Antibody variants against a bacterial globin

The target is a globin from Betaproteobacteria: MRFNTMMVIPLFCLGCMMQPKPEASLYQRIGGLPMLTRISNQTLDIVSKDPKTSRSFEGVKMKTLKESLTNFLCVKTGGDCVYEGETMHKSHADLHITTAEFELMVDVLRERLDVNGVGTREKNELLKILAPMKRDIVTD

The starting binder is an antibody Fv: VH: EVQLVESGGGLVKPGGSLKLSCAASGFTFSDYFMSWVRQTPEKRLEWVAMINQVGSNTYYPDSVKGRFTISRDNAKNTLYLQMSSLRSEDTAMYYCARNLDIFEFAYWGQGTLVTVSS VL: DIQMTQSPASQSASLGESVTITCLASQTIYSDLAWYQQKPGKSPQLLIYAADDLADGVPSRFSGSGSGTKFSFKISSLQAEDFVSYYCQQYLNLPLTFGGGTKLEIK

Backbone model:
């Protein structure tokens, strides 16, 4: 018995071979821990010294806060860091942060992402991850 | 020992194209931002391109944006600079550089000369 | 774009003297400044980052200072190999920008 059937591969299979590769994580696309450290440090340096936002940082150990924010962003973007800080609600409960103060701080973060060359897609993905925290932080 | 070896420089006419390569060794290539920096005949240093660790973001000054494309192949430990629409002002020694953290240039290759001339 | 104005463009000095080179930024760059040395026919080498931190293996006769818009680079007790070119670079914002350079010449 001879089976002489040559199977014709449909032309549609050629299109399947052009599937996109799995993308790098947001953490990787932003530039990993080096970029997150740089963004965190620059944002906190600016907002802690601006009279419009500085009240929330009085008496704060800035080195510890910078490390904490860096680790938080690392975890939230898919890095393998450890964040041991409090929840956003608990850590901000007594600060009475206004919508205006919060928006100024976000504007600084947005600006630092831009001038460090973080792409618009990666910036928007990060801000989307952080957006729900407004309810936990703002009390006005 | 960190080593960066550029190649692909040469003489090209205005409007032409050229692709530079940089072979990297002595470190884990995929852990670092990589850059191209050029030095003009007047000895001015000018940053011209940077790429993140995985190649998902590239960065250029306005002087080369749209004409130059930085890329990397992490499997081959190689950095590239594709240059097109070349101008006489692009005449320079082109250095491959490994960043210290992101933007400081800790290690530099020996350079490859690009001359854009009629 | 942040402009870096480096001065002087050239400087003469004798062995054993000290020299200071200055960079002015067009806006605050906090402490995000690097200094490079370049010997004739060679690529630049990082000497100082974060305005005042010496890179690994850099002799202690090199130092940096300043913050904001005005930065200084000092070489104490000049040695023969120090009579080369020096560049500053800001790295606060893209595009990354360099000073115009200083050539140090022996008297």
């Amino acid at each position: 018995m001879r089976f002489n059937t040559m199977m014709v591969i449909p032309l549609f299979c050629l299109g399947c071979m052009m599937q996109p590769k799995p993308e790098a994580s947001l953490y990787q696309r932003i530039g990993g821990l080096p970029m997150l450290t740089r963004i965190s440090n620059q944002t906190l340096d600016i907002v802690s010294k601006d009279p419009k936002t500085s009240r929330s940082f009085e008496g704060v150990k800035m080195k510890t806060l910078k490390e904490s924010l860096t680790n938080f962003l690392c975890v939230k973007t898919g890095g393998d860091c450890v964040y041991e800080g409090e929840t956003m609600h608990k850590s901000h409960a007594d600060l009475h942060i206004t919508t205006a103060e919060f928006e100024l701080m976000v504007d600084v973060l947005r600006e630092r992402l831009d001038v460090n060359g973080v792409g618009t897609r990666e910036k928007n993905e990060l801000l989307k991850i952080l957006a729900p925290m407004k309810r936990d932080i703002v009390t006005d | 020992e960190v080593q960066l070896v550029e190649s692909g420089g040469g003489l090209v006419k205005p409007g032409g194209s050229l692709k530079l390569s940089c072979a990297a060794s002595g470190f884990t290539f995929s852990d670092y931002f990589m850059s191209w920096v050029r030095q003009t005949p007047e000895k001015r240093l000018e940053w011209v391109a940077m790429i993140n660790q995985v190649g998902s973001n590239t960065y250029y000054p306005d002087s080369v944006k749209g004409r130059f494309t930085i890329s990397r192949d992490n499997a081959k430990n190689t950095l590239y600079l594709q240059m097109s629409s070349l101008r006489s002002e692009d005449t320079a020694m082109y250095y491959c550089a490994r960043n210290l953290d992101i933007f400081e240039f800790a290690y530099w290759g020996q350079g490859t000369l690009v001359t854009v001339s009629s | 774009d942040i402009q870096m104005t480096q001065s002087p463009a050239s400087q003469s000095a004798s062995l054993g003297e000290s020299v200071t080179i200055t960079c002015l930024a067009s806006q605050t760059i906090y402490s995000d400044l690097a200094w490079y040395q370049q010997k004739p026919g060679k690529s630049p080498q990082l000497l100082i980052y974060a305005a005042d931190d010496l890179a690994d293996g850099v002799p202690s006769r090199f130092s940096g200072s300043g913050s904001g818009t005005k930065f200084s680079f000092k070489i104490s007790s000049l040695q023969a190999e120090d009579f080369v070119s020096y560049y500053c670079q800001q790295y606060l914002n893209l595009p990354l920008t360099f000073g115009g350079g200083t050539k140090l010449e022996i008297k």

The site is mostly helical, running from Gln28 past Pro34, Met35 and Arg38 to Lys49, with a second stretch from Arg112 to Gly117. Binder residues are marked VH or VL, unmarked residues belong to the target, and numbering is sequential along each chain. All structures and binding effects here are computed predictions, not measurements. Each design is built on and compared with the reference, the best design so far, initially the starting Fv.

What does VH N57K do? The design is predicted to bind far more weakly. VH Asn57 hydrogen-bonds to the Arg29 backbone, whereas the lysine variant cannot be placed reliably. The starting interface may depend on that bond, but the cause is uncertain.

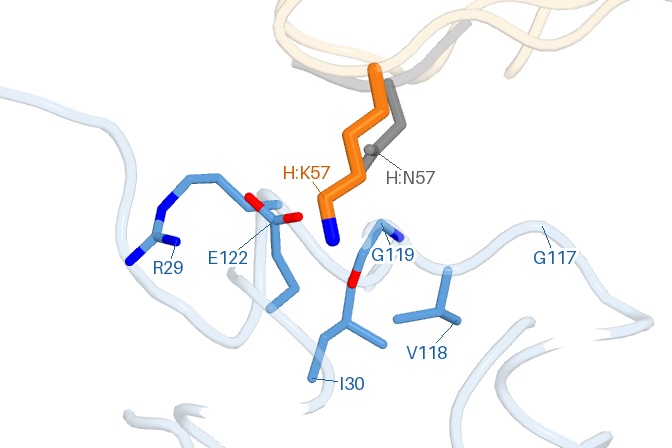
VH N57K overlaid on the reference pose near Arg29, Gly117 and Glu122, with the old side chain gray, the new one orange and target residues blue. The close-ups each come from a single predicted structure, whose polar contacts are dashed; the text counts only contacts that most of the models share.

How does VH F33Y/VL L92F fare? It is predicted to bind more tightly and becomes the reference. VL Phe92 keeps the leucine's backbone hydrogen bond to Arg38, adds others to Gln42 and Arg112, and rests against Gln42, Ile46 and Arg112. VH residue 33 moves from Gly31 and Met35 to Pro34. Elsewhere, VL Tyr30 reaches Asp45 and Lys49, while some VH contacts with Gln28 and Arg29 disappear. The broad VL Phe92 ring plausibly covers this surface better, though neither mutation is tested alone.

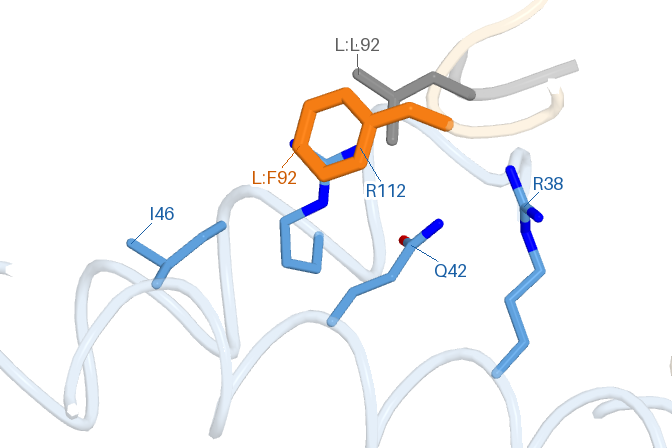
VL L92F with Arg38, Gln42, Ile46 and Arg112.

What follows from VH I102Y/F103S? Predicted binding is about the same, so the reference stays. VH Tyr102 trades the isoleucine's packing on Pro34, Met35 and Arg38 for contact with Thr37 and a hydrogen bond to Asn41. VH Ser103 hydrogen-bonds to Arg38, where the phenylalanine packs. Polar gains may offset nonpolar losses.

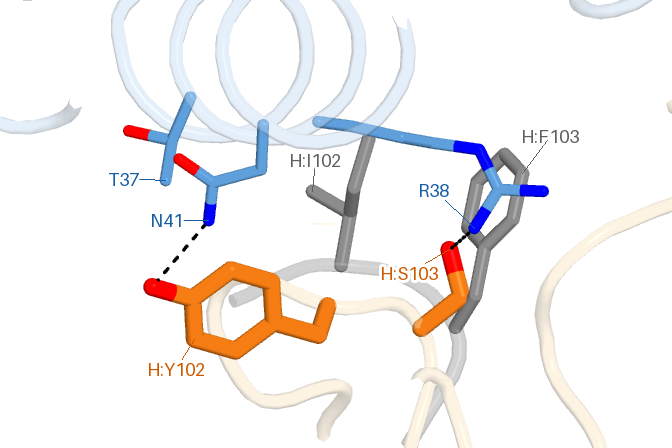
VH I102Y/F103S with Thr37, Arg38 and Asn41, the reference overlaid on the new pose.

What about VH I102V/VL L94F? This pair is predicted to bind far more tightly and is carried forward. The smaller VH Val102 lies against Thr37 instead of Pro34, Met35 and Arg38. VL Phe94 grazes Val115, as the leucine does, and also Arg38 and Asn116. Meanwhile, VH Tyr59 gains a hydrogen bond to the Asn116 backbone, and VH Phe103 meets Met35. The mutated residues' modest contacts hardly explain so large a gain, which may reflect better overall seating.

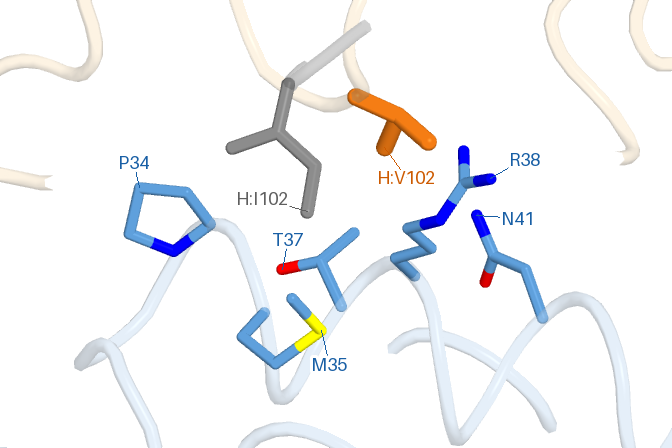
VH I102V with Pro34, Met35, Thr37 and Arg38.

How does VH Q53F/VL D52Q compare? It is predicted to bind far more weakly, and no dependable complex emerges. In the reference, VH Gln53 hydrogen-bonds to the Gly31 backbone and VL Asp52 forms a salt bridge with Lys63. A phenyl ring cannot make that bond and glutamine lacks the charge, so either loss could contribute.

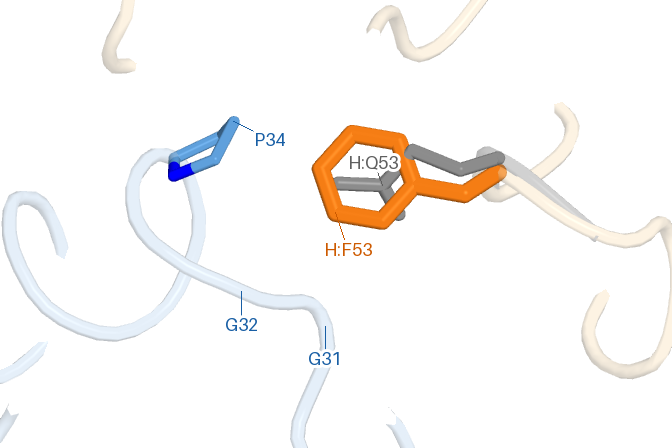
VH Q53F overlaid on the reference pose near Gly31, Gly32 and Pro34.

What happens with VL F92R? The arginine variant is predicted to bind far more weakly. It retains the backbone bonds to Arg38 and Gln42 and even forms a salt bridge with Asp45, but gives up packing on Ile46 and Arg112 and brings a positive charge near Arg112. VL Tyr30 also leaves Ile46, and VH Val102 leaves Thr37. Lost packing and repulsion probably outweigh the new ion pair.

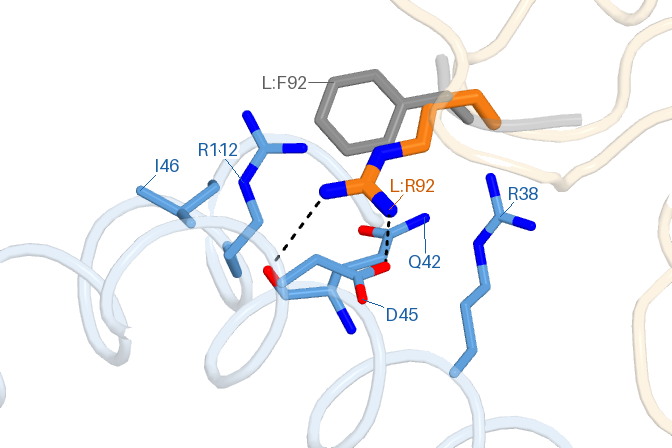
VL F92R with Arg38, Gln42, Asp45, Ile46 and Arg112.

Where does VL Y30Q/D53Q lead? The result is predicted to bind more weakly. VL Tyr30 spans Asp45, Ile46 and Lys49, but glutamine only brushes Asp45, and VL Gln53 loses the aspartate's salt bridge to Lys63. The binder shifts, gaining VH contacts around Gln28 to Gly31 and losing others at Pro34 and Thr37. Either original residue may help hold it in position.

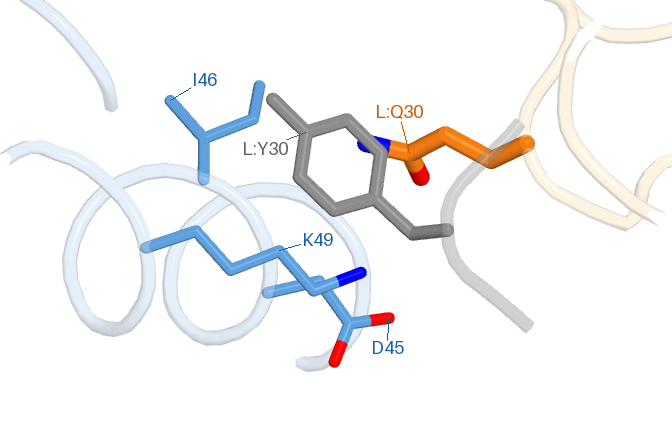
VL Y30Q with Asp45, Ile46 and Lys49.

What is the effect of VH V54I? The design is predicted to bind more tightly and takes over as the reference. Valine has no lasting contact here, whereas isoleucine, one carbon larger, reaches Gln28. Neighbouring VH Gln53 moves its hydrogen bond from the Gly31 backbone to that of Gln28 and packs against Gly31. The extra reach likely improves the local fit.

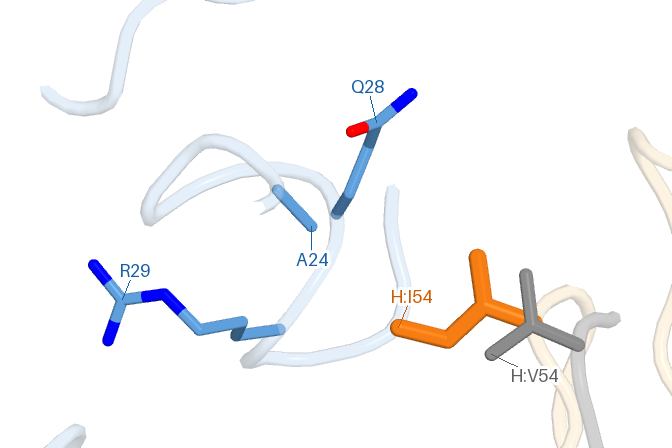
VH V54I with Ala24, Gln28 and Arg29.

And VH I54N/VL Y91H? This design is predicted to bind far more weakly. Polar VH Asn54 loses the Gln28 packing, and VH Gln53 returns to its earlier bond. VL His91 keeps the tyrosine's backbone bond to Arg38, so any cost there is not evident from target contacts. The lost packing may be only part of the explanation.

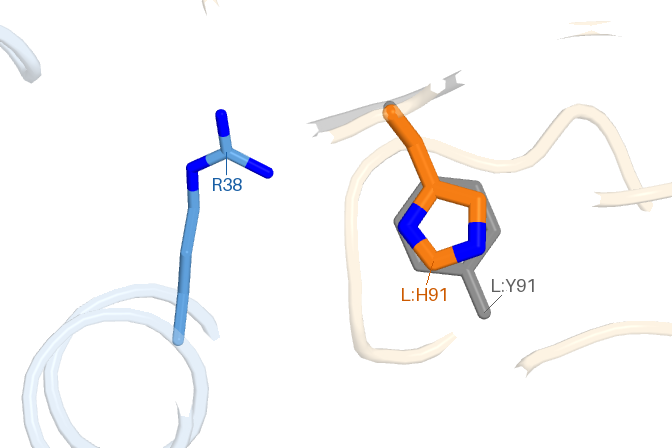
VL Y91H with Arg38.

What comes of VL D32A/F92L? The Fv is predicted to bind far more weakly, with no trustworthy placement. Alanine removes a negative charge near Asp45, which might seem helpful, while leucine replaces the ring lying on Gln42, Ile46 and Arg112. Losing that ring is a plausible cost, but the two effects cannot be separated.

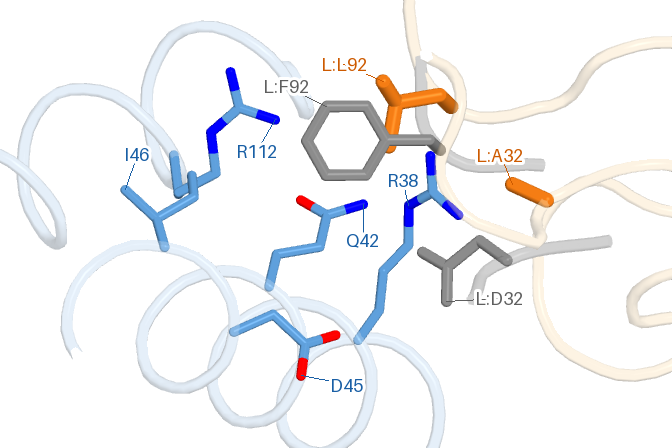
VL D32A/F92L with Arg38, Gln42, Asp45, Ile46 and Arg112.

How does VH N57K/F103A turn out? It is predicted to bind more tightly, and both mutations are kept. VH Lys57 skims Gly117, while the asparagine in this reference only skims Arg29 and Gly117. With no hydrogen bond left to lose, lysine may now be tolerable. VH Ala103 gives up most packing on Met35 and Arg38, yet VH Asp101 and VH Val102 settle onto Pro34, and VH Gln53 bonds to Gly31 again. Removing bulk perhaps lets the loop sit closer.

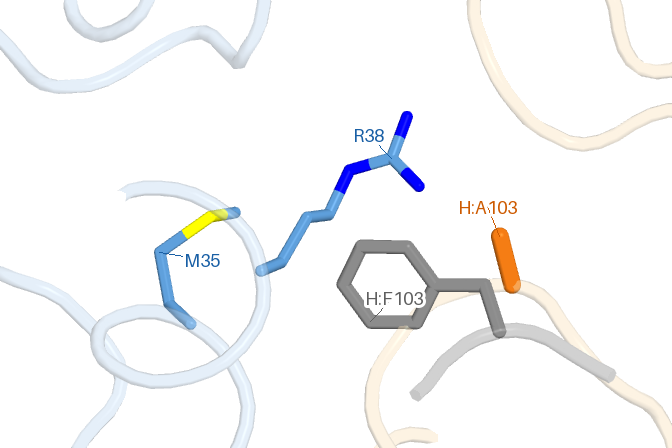
VH F103A with Met35 and Arg38.

What does VL Y30L/Y91L change? The double leucine design is predicted to bind more weakly. VL Leu30 keeps the tyrosine's contact with Asp45 but misses Ile46 and Lys49, while VL Leu91 preserves the backbone bond to Arg38. VH Ile54 regains Gln28, but VH Asp101 leaves Pro34 and VL Phe92 stops packing against Gln42. Reduced coverage at VL position 30 is a likely contributor.

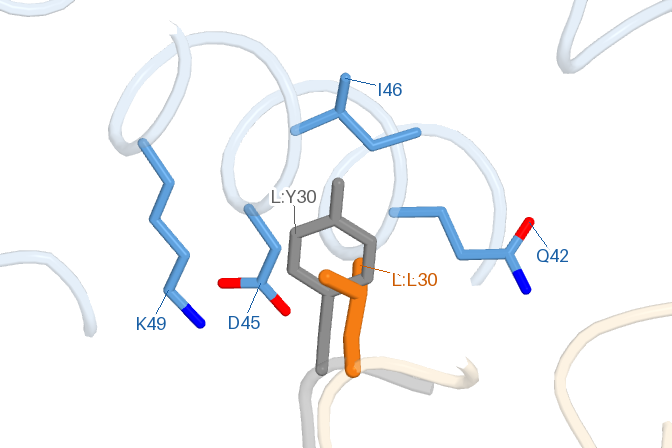
VL Y30L with Gln42, Asp45, Ile46 and Lys49.

Where does VH K57N/D101L stand? Predicted binding is essentially unchanged, and the reference holds. VH Leu101 adds Thr37 to the aspartate's Pro34 contact, and VH residue 57 stays peripheral either way. The extra nonpolar contact brings no apparent net benefit.

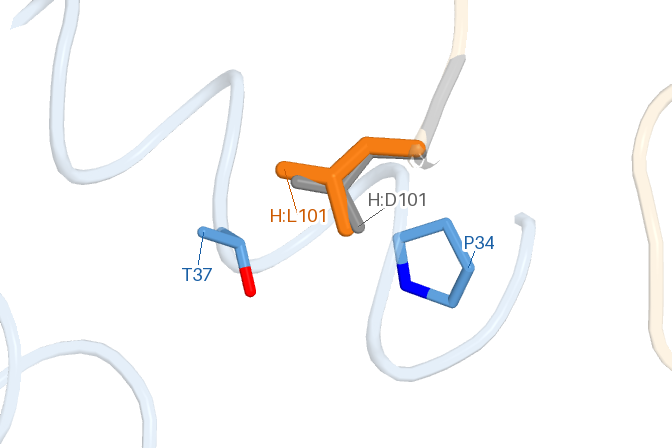
VH D101L with Pro34 and Thr37.

What results from VH V102Q/VL Y30K? This variant is predicted to bind far more weakly, and its position on the target is uncertain. In the reference, VH Val102 sits on Pro34, Met35 and Arg38, a partly nonpolar patch that may suit glutamine poorly. VL Lys30 removes the ring covering Asp45, Ile46 and Lys49 and could be repelled by Lys49.

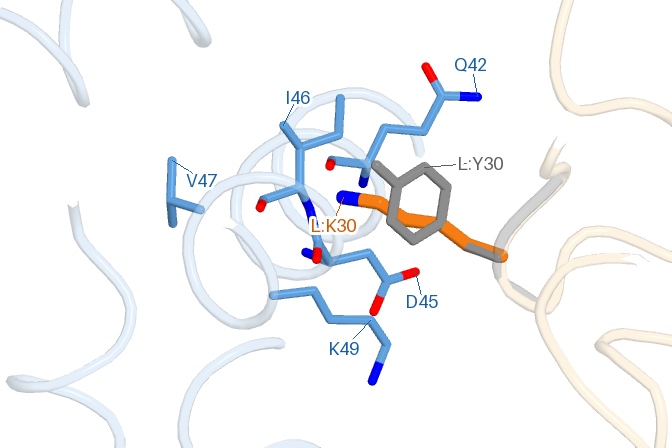
VL Y30K overlaid on the reference pose near Asp45, Ile46 and Lys49.

How does VH Y33F/K57N behave? It is predicted to bind about as tightly as the reference, which is retained. Either ring at VH position 33 contacts Gly31, Pro34 and Met35, and VH Asn57 remains as marginal as the lysine. The tyrosine hydroxyl appears dispensable here.

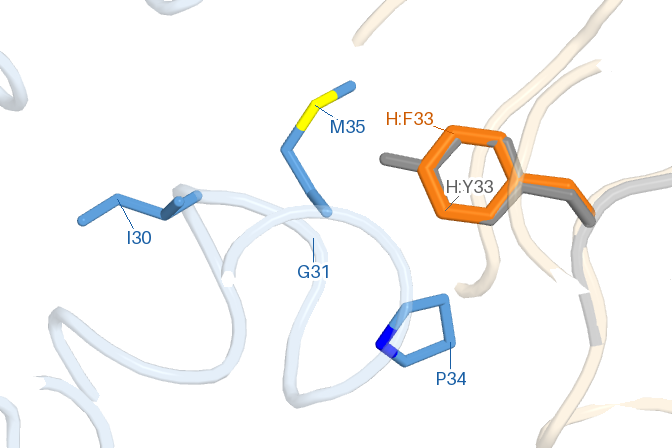
VH Y33F with Ile30, Gly31, Pro34 and Met35.

The best design overall carries VH F33Y/V54I/N57K/I102V/F103A and VL L92F/L94F. Its interface is modelled with confidence, and it is predicted to bind far more tightly than the start: VH: EVQLVESGGGLVKPGGSLKLSCAASGFTFSDYYMSWVRQTPEKRLEWVAMINQIGSKTYYPDSVKGRFTISRDNAKNTLYLQMSSLRSEDTAMYYCARNLDVAEFAYWGQGTLVTVSS VL: DIQMTQSPASQSASLGESVTITCLASQTIYSDLAWYQQKPGKSPQLLIYAADDLADGVPSRFSGSGSGTKFSFKISSLQAEDFVSYYCQQYFNFPLTFGGGTKLEIK

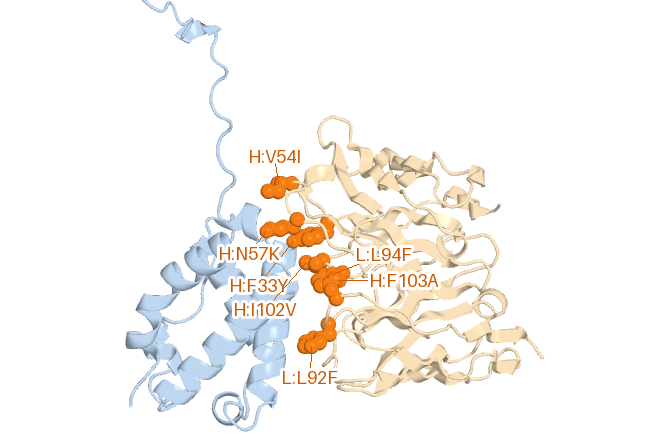
The final complex, with the target pale blue, the binder pale orange and side chains that differ from the start as orange spheres.

For this target, the predictions favor aromatic rings around Ile46: VL Phe92 reaching Gln42 and Arg112, and VL Tyr30 reaching Asp45 and Lys49. Hydrogen bonds support them, from the backbone of VL residues 91 and 92 to Arg38, VH Gln53 to Gly31, and VH Tyr59 to Asn116. Over Pro34 and Met35, they favor either aromatic ring tried at VH position 33 and compact side chains at VH positions 102 and 103, although that evidence comes from paired mutations. Isoleucine is preferred to valine at VH position 54, even though its Gln28 contact comes and goes, and VH position 57 depends on context. The predictions argue against arginine at VL position 92 and, less directly, against removing the VL Tyr30 ring or neutralizing the VL aspartates that pair with Lys63.